# Reading a minibinder's interface with a CGNR zinc finger protein

Our target is a CGNR zinc finger domain-containing protein from an unclassified Arthrobacter, or possibly one domain of it. The site is a richly charged surface, built mostly from helices and loops, and we approach it with a 93-residue minibinder. Nothing here draws on measured binding: every structure and every effect is predicted.

Here is the target: MPLGHDTADSLSTMAALINTAADHPDALLTPADLDEFLARERFSGSRTHTAGELRAVRHLRTRLRQLWTANEEQLAAGVNQLLRNAGARPQVVRHDEWGWHLHCTSPAAPLEERLATEAAMALADVLRGGELDRLGTCAAPDCSAVILDVTRNRSKRYCDTGNCGNRQHVRSYRSRRAATQKTVRPRQ

And here is our starting binder: MSYFYRDNPDGLSSPLRLLERQLRRAASDLRRGRIDLEGFGARATRILDEFLDQHPDERHPVLDEIVAAHERGVEREDFSELADLIARRARRR

Predicted structure:
Amino acid sequence: MPLGHDTADSLSTMAALINTAADHPDALLTPADLDEFLARERFSGSRTHTAGELRAVRHLRTRLRQLWTANEEQLAAGVNQLLRNAGARPQVVRHDEWGWHLHCTSPAAPLEERLATEAAMALADVLRGGELDRLGTCAAPDCSAVILDVTRNRSKRYCDTGNCGNRQHVRSYRSRRAATQKTVRPRQ
Amino acid sequence: MSYFYRDNPDGLSSPLRLLERQLRRAASDLRRGRIDLEGFGARATRILDEFLDQHPDERHPVLDEIVAAHERGVEREDFSELADLIARRARRR
């Protein structure tokens, strides 16, 4: 069963957060690094821009990695712990562009709580859907990155960072394009 | 199911938002010197290949622009145009 798009979207941001620790140097060392991460993920809401905010997100990053590799029972307990610690309380809300949906924290809540709640809700969906095998780790021998596998046949083995994957994708893309162009042109 | 506030100024579908975010991550890595332009191109190709396989019927002017820039990058063996496009889009907040 495929993951819902919103669940996959949230898990992709979680994996990106976890993988900031797989970089050399660590991609989440300074408040500016945190600003860059949030901007590229388009994660909005209240910010304090303090060292404490950075430390809380770095602590969450470590906790999320533990959950990404946890067994089913550990994941369930960890999800519940994240929700309790964040004080998550589901609210049905409407935004002009999104329609009716659930918010589990206020946009004024601390950043770490908002990230933790989004992660916990997405991980809960993974548990409920029996999709834990989509939460993996990179197969490259010197890589500690985690992966999110959204492929139909659950065949993703390498992270998207650095050169861990094979550069064959560019050659394969060209080969598919060339094969398609060998046919007679269908219209003038 | 949407859990949190995310900016969506172009009205992109969830799959397209993920696609653009993955490309923004690659462009950020390029700017920070964590990958070179060839590495950016390889990653962008992998991202687009997976997206087009999973969403063959997706249509949006933003997608068309990205695909066209990528195709020119493949043809020219130079992904700088795509990288510049993604960087410009990242500044539209």
């Amino acid at each position: 069963m495929p993951l819902g798009h919103d669940t996959a979207d949230s898990l992709s941001t979680m994996a990106a957060l976890i993988n900031t620790a797989a970089d050399h140097p660590d991609a989440l060392l300074t408040p500016a690094d945190l600003d860059e991460f949030l901007a590229r993920e388009r994660f909005s809401g209240s910010r304090t821009h303090t060292a404490g905010e950075l430390r809380a997100v770095r602590h969450l990053r470590t906790r999320l990695r533990q959950l990404w590799t946890a067994n089913e029972e550990q994941l369930a307990a960890g999800v519940n712990q994240l929700l309790r610690n964040a004080g998550a309380r589901p609210q049905v809300v409407r935004h002009d562009e999104w329609g009716w949906h659930l918010h589990c924290t206020s946009p004024a809540a601390p950043l770490e709580e908002r990230l933790a709640t989004e992660a916990a809700m997405a991980l809960a969906d993974v548990l409920r859907g029996g999709e834990l095998d989509r939460l993996g780790t990179c197969a490259a021998p010197d890589c500690s990155a985690v992966i999110l596998d959204v492929t139909r046949n659950r065949s993703k083995r390498y992270c998207d960072t650095g050169n861990c994957g094979n550069r064959q994708h560019v050659r394969s893309y060209r080969s598919r394009r060339a094969a398609t162009q060998k046919t007679v042109r269908p219209r003038q | 199911m949407s859990y949190f506030y995310r900016d969506n100024p172009d009205g992109l579908s969830s799959p397209l938002r993920l696609l653009e975010r993955q490309l923004r991550r690659a462009a950020s890595d390029l700017r920070r010197g964590r990958i070179d332009l060839e590495g950016f191109g390889a990653r962008a190709t992998r991202i687009l290949d997976e997206f087009l396989d999973q969403h063959p019927d997706e249509r949006h002017p933003v997608l068309d622009e990205i695909v066209a820039a990528h195709e020119r990058g493949v043809e020219r063996e130079d992904f700088s145009e795509l990288a510049d496009l993604i960087a410009r889009r990242a500044r539209r907040r």

At the outset, the binder's N-terminal loop reaches the target's S44 and E118. Its first helix presents arginines to the target's D6, D9, E36 and E41, close to R40 and R42. Its second and third helices face the target's D160 to R177 region. We compare each candidate with the baseline, the best design so far, and all mutations are in the binder.

## 1. R17V and E77D

We evaluate R17V with E77D, and the pair is predicted to hurt binding badly. In the baseline, R17 in helix 1 forms a salt bridge with the target's D6 and rests against W98, while the loop residue E77 only grazes the target's R174. The candidate has no reliable pose, so we cannot read new contacts or blame either mutation. We keep the starting design.

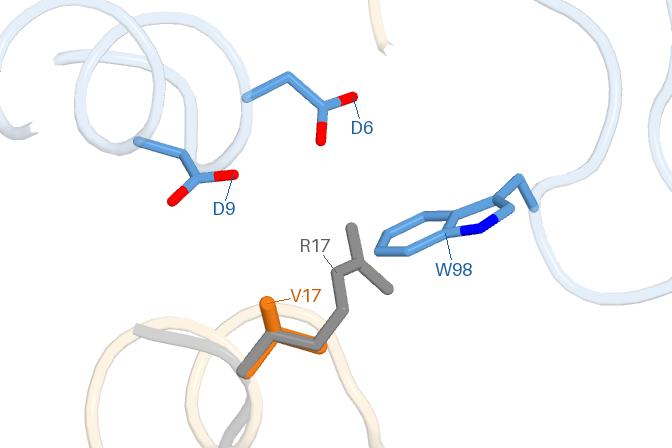
R17V near the target's D6, D9 and W98, with the old side chain in gray, the new one in orange and target residues in blue. Each close-up shows one of several predicted models, with close polar atoms joined by dashes; the discussion ignores those that don't recur across predictions.

## 2. S14P and A90M

For S14P with A90M, the computed verdict is beneficial. In helix 1, proline gives up serine's hydrogen bond to the target's D6 but still lies against H5. In helix 4, alanine had no lasting contact, whereas methionine reaches the target's R40. Proline may steady the start of the helix, and methionine may cover arginine's hydrocarbon stem, but we cannot separate their effects. Both enter the baseline.

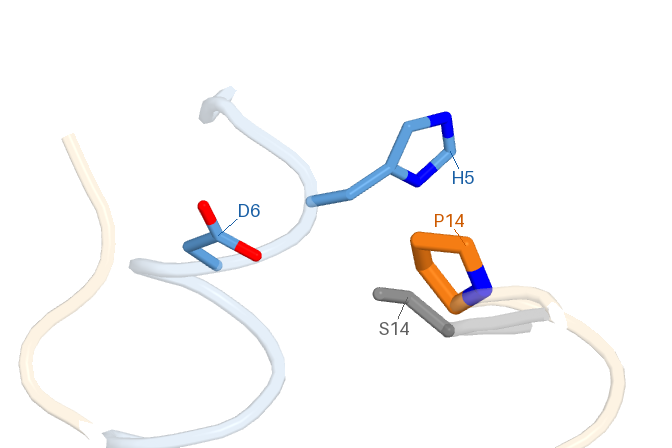
S14P beside the target's H5 and D6.

## 3. R24K and R31K

With R24K and R31K, the modelled interface binds worse. Both sit in helix 1. R24 hydrogen-bonds to the backbone of the target's A39 and lies against R40 and R42. Lysine keeps only the packing against R40, yet still puts a positive charge near R42. K31 loses arginine's salt bridge to the target's E36. Keeping the charges while shedding contacts looks like a poor trade, and the baseline stands.

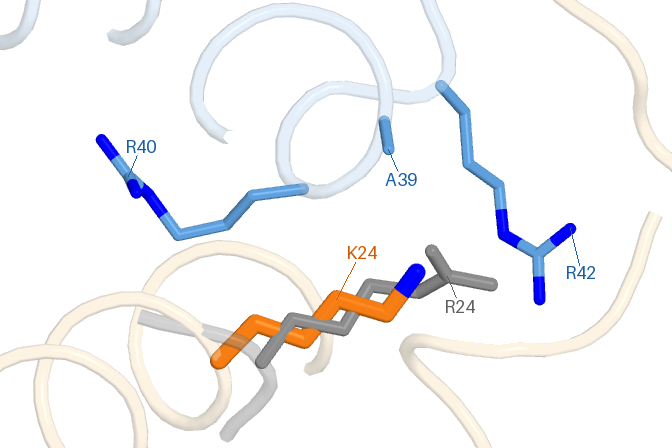
R24K with the target's A39, R40 and R42.

## 4. R17V and G39L

Versus the baseline, R17V with G39L is predicted to be about as good a binder. Valine drops the salt bridges to the target's D6 and D9 but still touches W98. Position 39, in helix 2, holds no contact before or after. So those bridges seem dispensable here, and R17V alone is an unlikely explanation for candidate 1. We carry neither mutation forward.

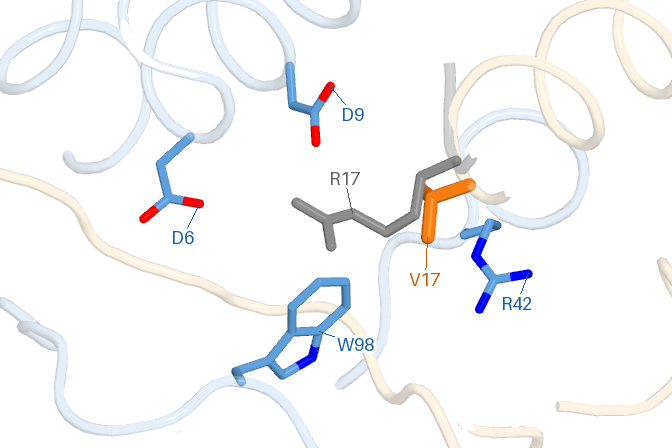
R17V among the target's D6, D9, R42 and W98.

## 5. G41W and A42F

Next we test G41W with A42F, which in the model neither helps nor hurts binding appreciably. In helix 2, G41 brushes the target's Y173 and A42 sits against it. Tryptophan finds no stable partner, and phenylalanine only skims the target's N166. The extra bulk apparently buys no useful packing, so the baseline stays.

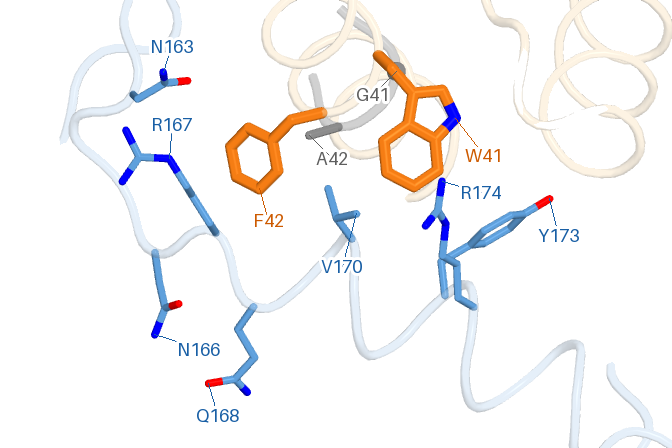
A42F and G41W facing the target's N166, V170, Y173 and R174.

## 6. R6V, D7N and R34M

Take R6V, D7N and R34M together, and the predicted verdict is detrimental. All three are in loops. R6 hydrogen-bonds to the target's T13 and E41 backbone, pairs with E118, and packs against T13, R42 and F43. D7 lightly touches the target's R42 and S44, and R34 pairs with D23.

The candidate yields no trustworthy pose. Valine could not reproduce R6's polar network, which makes that mutation a suspect, though an unproven one. We keep the baseline.

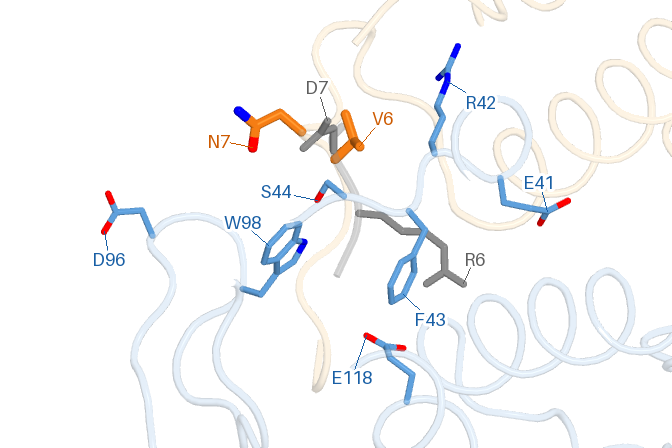
R6V and D7N near the target's E41, R42, F43, S44 and E118.

## 7. D7E and E20Y

For D7E with E20Y, the interface is expected to bind worse. The longer acid at position 7 still only grazes the target's R42, while tyrosine in helix 1 loses E20's salt bridge to that arginine. The pose shifts, and the binder's Y5 loses its hydrogen bonds to the target's S44 and T105. Leaving R42 without its acidic partner may contribute. Neither mutation is kept.

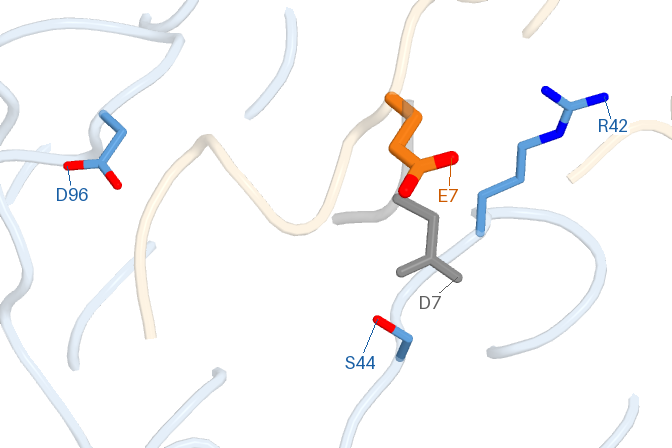
D7E near the target's R42, S44 and D96.

## 8. P14L and R24K

Against the baseline, P14L with R24K is probably the weaker binder, by prediction. Leucine extends position 14's contact from the target's H5 to A8 and D9. Lysine again loses the A39 hydrogen bond and the packing against R42, while staying near its charge. The pose moves, and the binder's R25 loses its bonds to the target's S12 and E41. Both R24K candidates have now fallen short, though neither isolates it. The baseline holds.

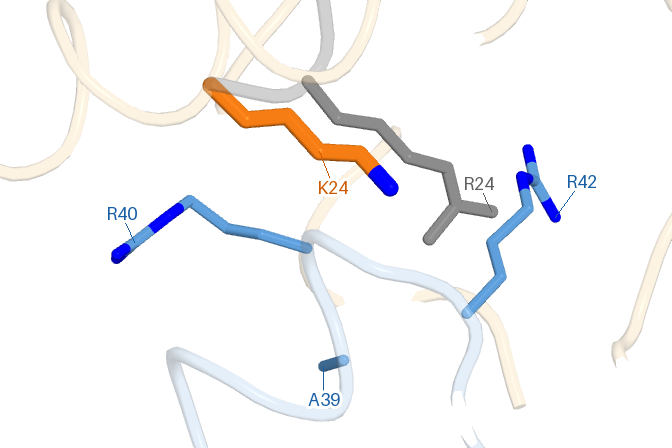
R24K beside the target's A39, R40 and R42.

## 9. R24M and I86L

We evaluate R24M with I86L, and the pair is predicted to help binding greatly. Methionine also gives up the hydrogen bond to the target's A39 and keeps the packing against R40. But notice the difference from lysine: it removes the positive charge next to R42. Elsewhere, the binder's S28 gains a hydrogen bond to the target's R40.

Relief of repulsion is a plausible explanation. Position 86, in helix 4, has no lasting target contact, but leucine could help indirectly, so the credit stays with the pair. Both join the baseline.

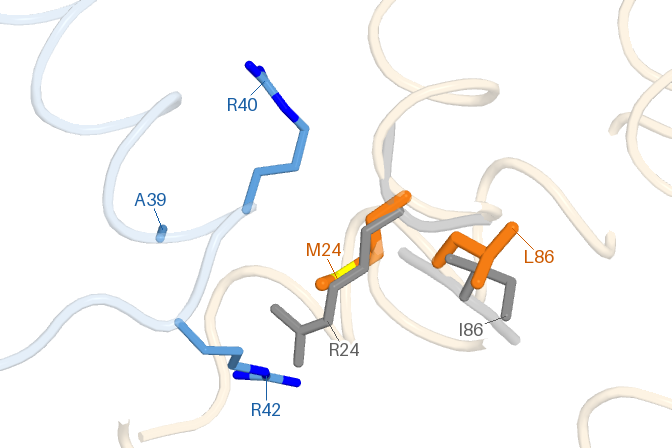
R24M next to the target's A39, R40 and R42.

## 10. Y3F, Y5E and R21Q

For Y3F, Y5E and R21Q, the computed verdict is strongly detrimental. In the N-terminal loop, F3 actually gains packing against the target's E118 and M121. But Y5 had hydrogen bonds to the target's S44 and T105 and packed against H103, S106 and R114, and glutamate merely brushes S44. In helix 1, glutamine loses R21's salt bridges to the target's D9 and E41. Two likely anchors go at once, so we cannot apportion the damage. We stay with the baseline.

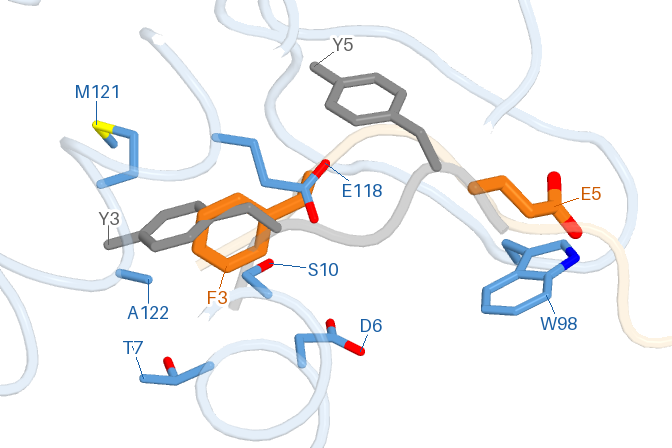
Y5E and Y3F near the target's D6, W98, E118 and M121, with the old binder laid onto the new pose.

## 11. D53E and I66L

With D53E and I66L, the modelled interface binds much as before. These conservative mutations lie in helices 2 and 3, and neither position engages the target before or after. The baseline is unchanged.

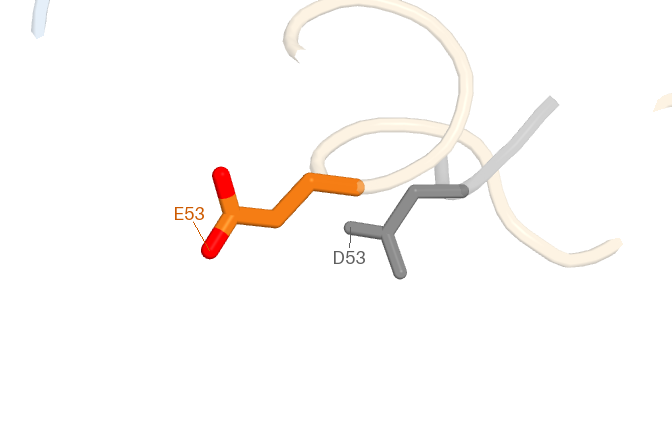
D53E, with no target residue close enough to be drawn.

## 12. R17Q, E38D and V74K

Versus the baseline, R17Q with E38D and V74K is predicted to be the stronger binder. R17 by now only grazes the target's D9, and glutamine makes no lasting contact. In helix 2, the shorter D38 keeps the salt bridge to the target's R174 and also packs against it. In helix 3, K74 skims the target's Y173 and R177, just as valine did. A snugger fit to R174 may help, but the contacts explain the gain only partly. All three go forward.

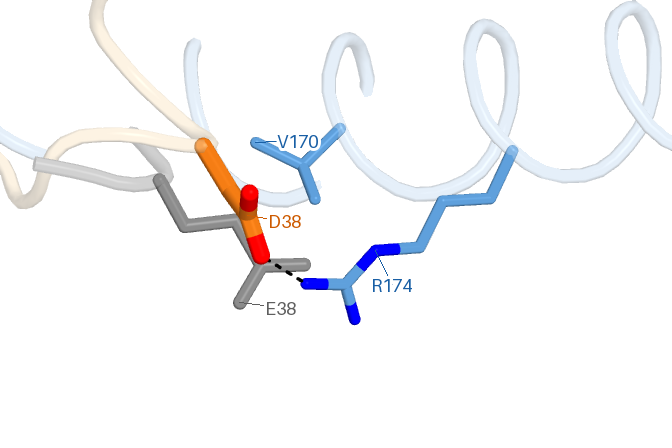
E38D with the target's V170 and R174.

## 13. D7S and R32Q

We test D7S with R32Q, which is expected to hurt binding. Serine preserves position 7's backbone hydrogen bond with the target's R42, though it removes a negative charge. In helix 1, glutamine loses R32's packing against the target's A27 and its salt bridge to E36. It also removes a positive charge near the target's R40, but that apparently does not offset the losses. We keep the baseline.

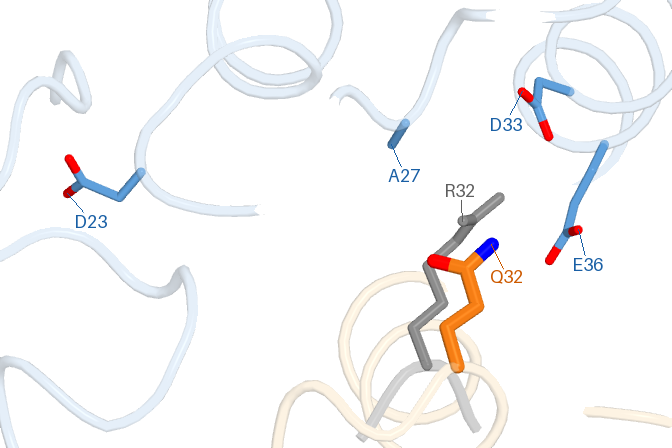
R32Q near the target's D23, A27, D33 and E36.

## 14. D7Q and E20S

For D7Q with E20S, the predicted verdict is detrimental. Glutamine keeps the backbone bond to the target's R42 and adds packing against S44, but serine loses E20's salt bridge to R42. Farther away, the binder's D38 lets go of the target's R174. Removing two acids near R42 may be the problem, echoing the loss of E20 in candidate 7. Neither mutation is retained.

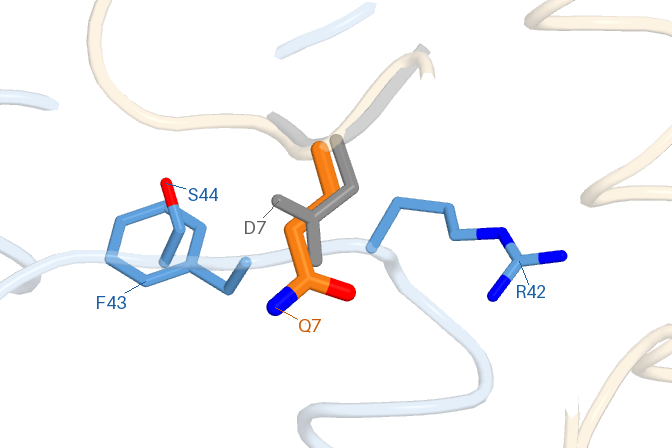
D7Q beside the target's R42, F43 and S44.

## 15. R21K and D29S

With R21K and D29S, the modelled interface binds far worse. Yet lysine keeps R21's salt bridge to the target's D9 and its packing against E41. Also in helix 1, S29 turns a glancing contact into a hydrogen bond with the target's T161 backbone.

These local contacts do not explain the drop. The clue may lie in the N-terminal loop, where the binder's Y5 loses a backbone bond to the target's S44, and R6 loses hydrogen bonds to D9 and T13. The baseline stands.

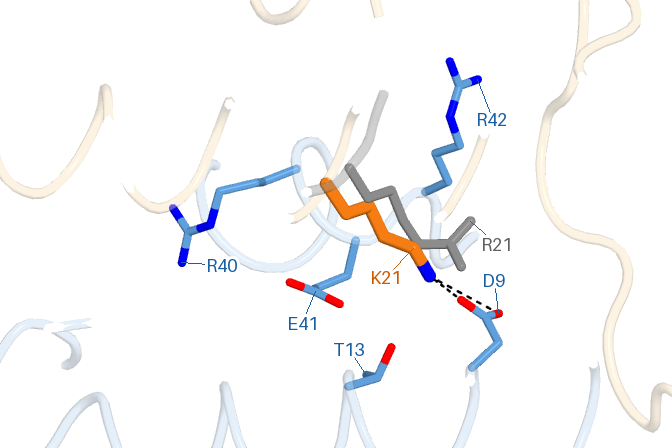
R21K among the target's D9, T13, R40, E41 and R42.

## What this target wants

The overall best is candidate 12, carrying S14P, R17Q, R24M, E38D, V74K, I86L and A90M. It is predicted to bind far better than the starting design, with a confidently modelled interface.

Here is its sequence: MSYFYRDNPDGLSPPLQLLERQLMRAASDLRRGRIDLDGFGARATRILDEFLDQHPDERHPVLDEIVAAHERGKEREDFSELADLLARRMRRR

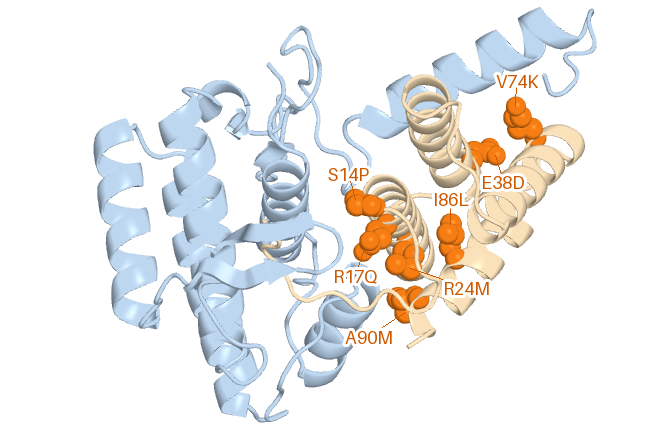
The whole final complex, with the target in pale blue, the binder in pale orange and side chains that differ from the start as orange spheres.

So what do the predictions favor? Remembering that mutations always came in groups, we can start with a well-seated N-terminal loop. The binder's aromatic F4 packs against the target's F43 and L115, and Y5 against H103 and P107. Its R6 bonds to the target's D9, T13 and E41, while the backbones of Y5 and D7 pair with the target's S44 and R42.

Along helix 1, the predictions favor arginine facing acids: the binder's R21 and R25 for the target's D9 and E41, and R31 and R32 for E36. Beside the target's R40 and R42, they favor uncharged, flexible methionines at binder positions 24 and 90, plus the acidic E20. Complementary charges continue beyond that patch, with the binder's R34 and R46 meeting the target's D23 and D160, and D38 and E77 meeting R174 and R177.

The predictions argue against a positive charge at binder position 24, stripping out Y5, R6 or E20, and assuming that lysine can stand in for arginine. Every candidate that replaced D7 or R21 also fared worse, while extra bulk at positions 39, 41 and 42 brought no predicted gain.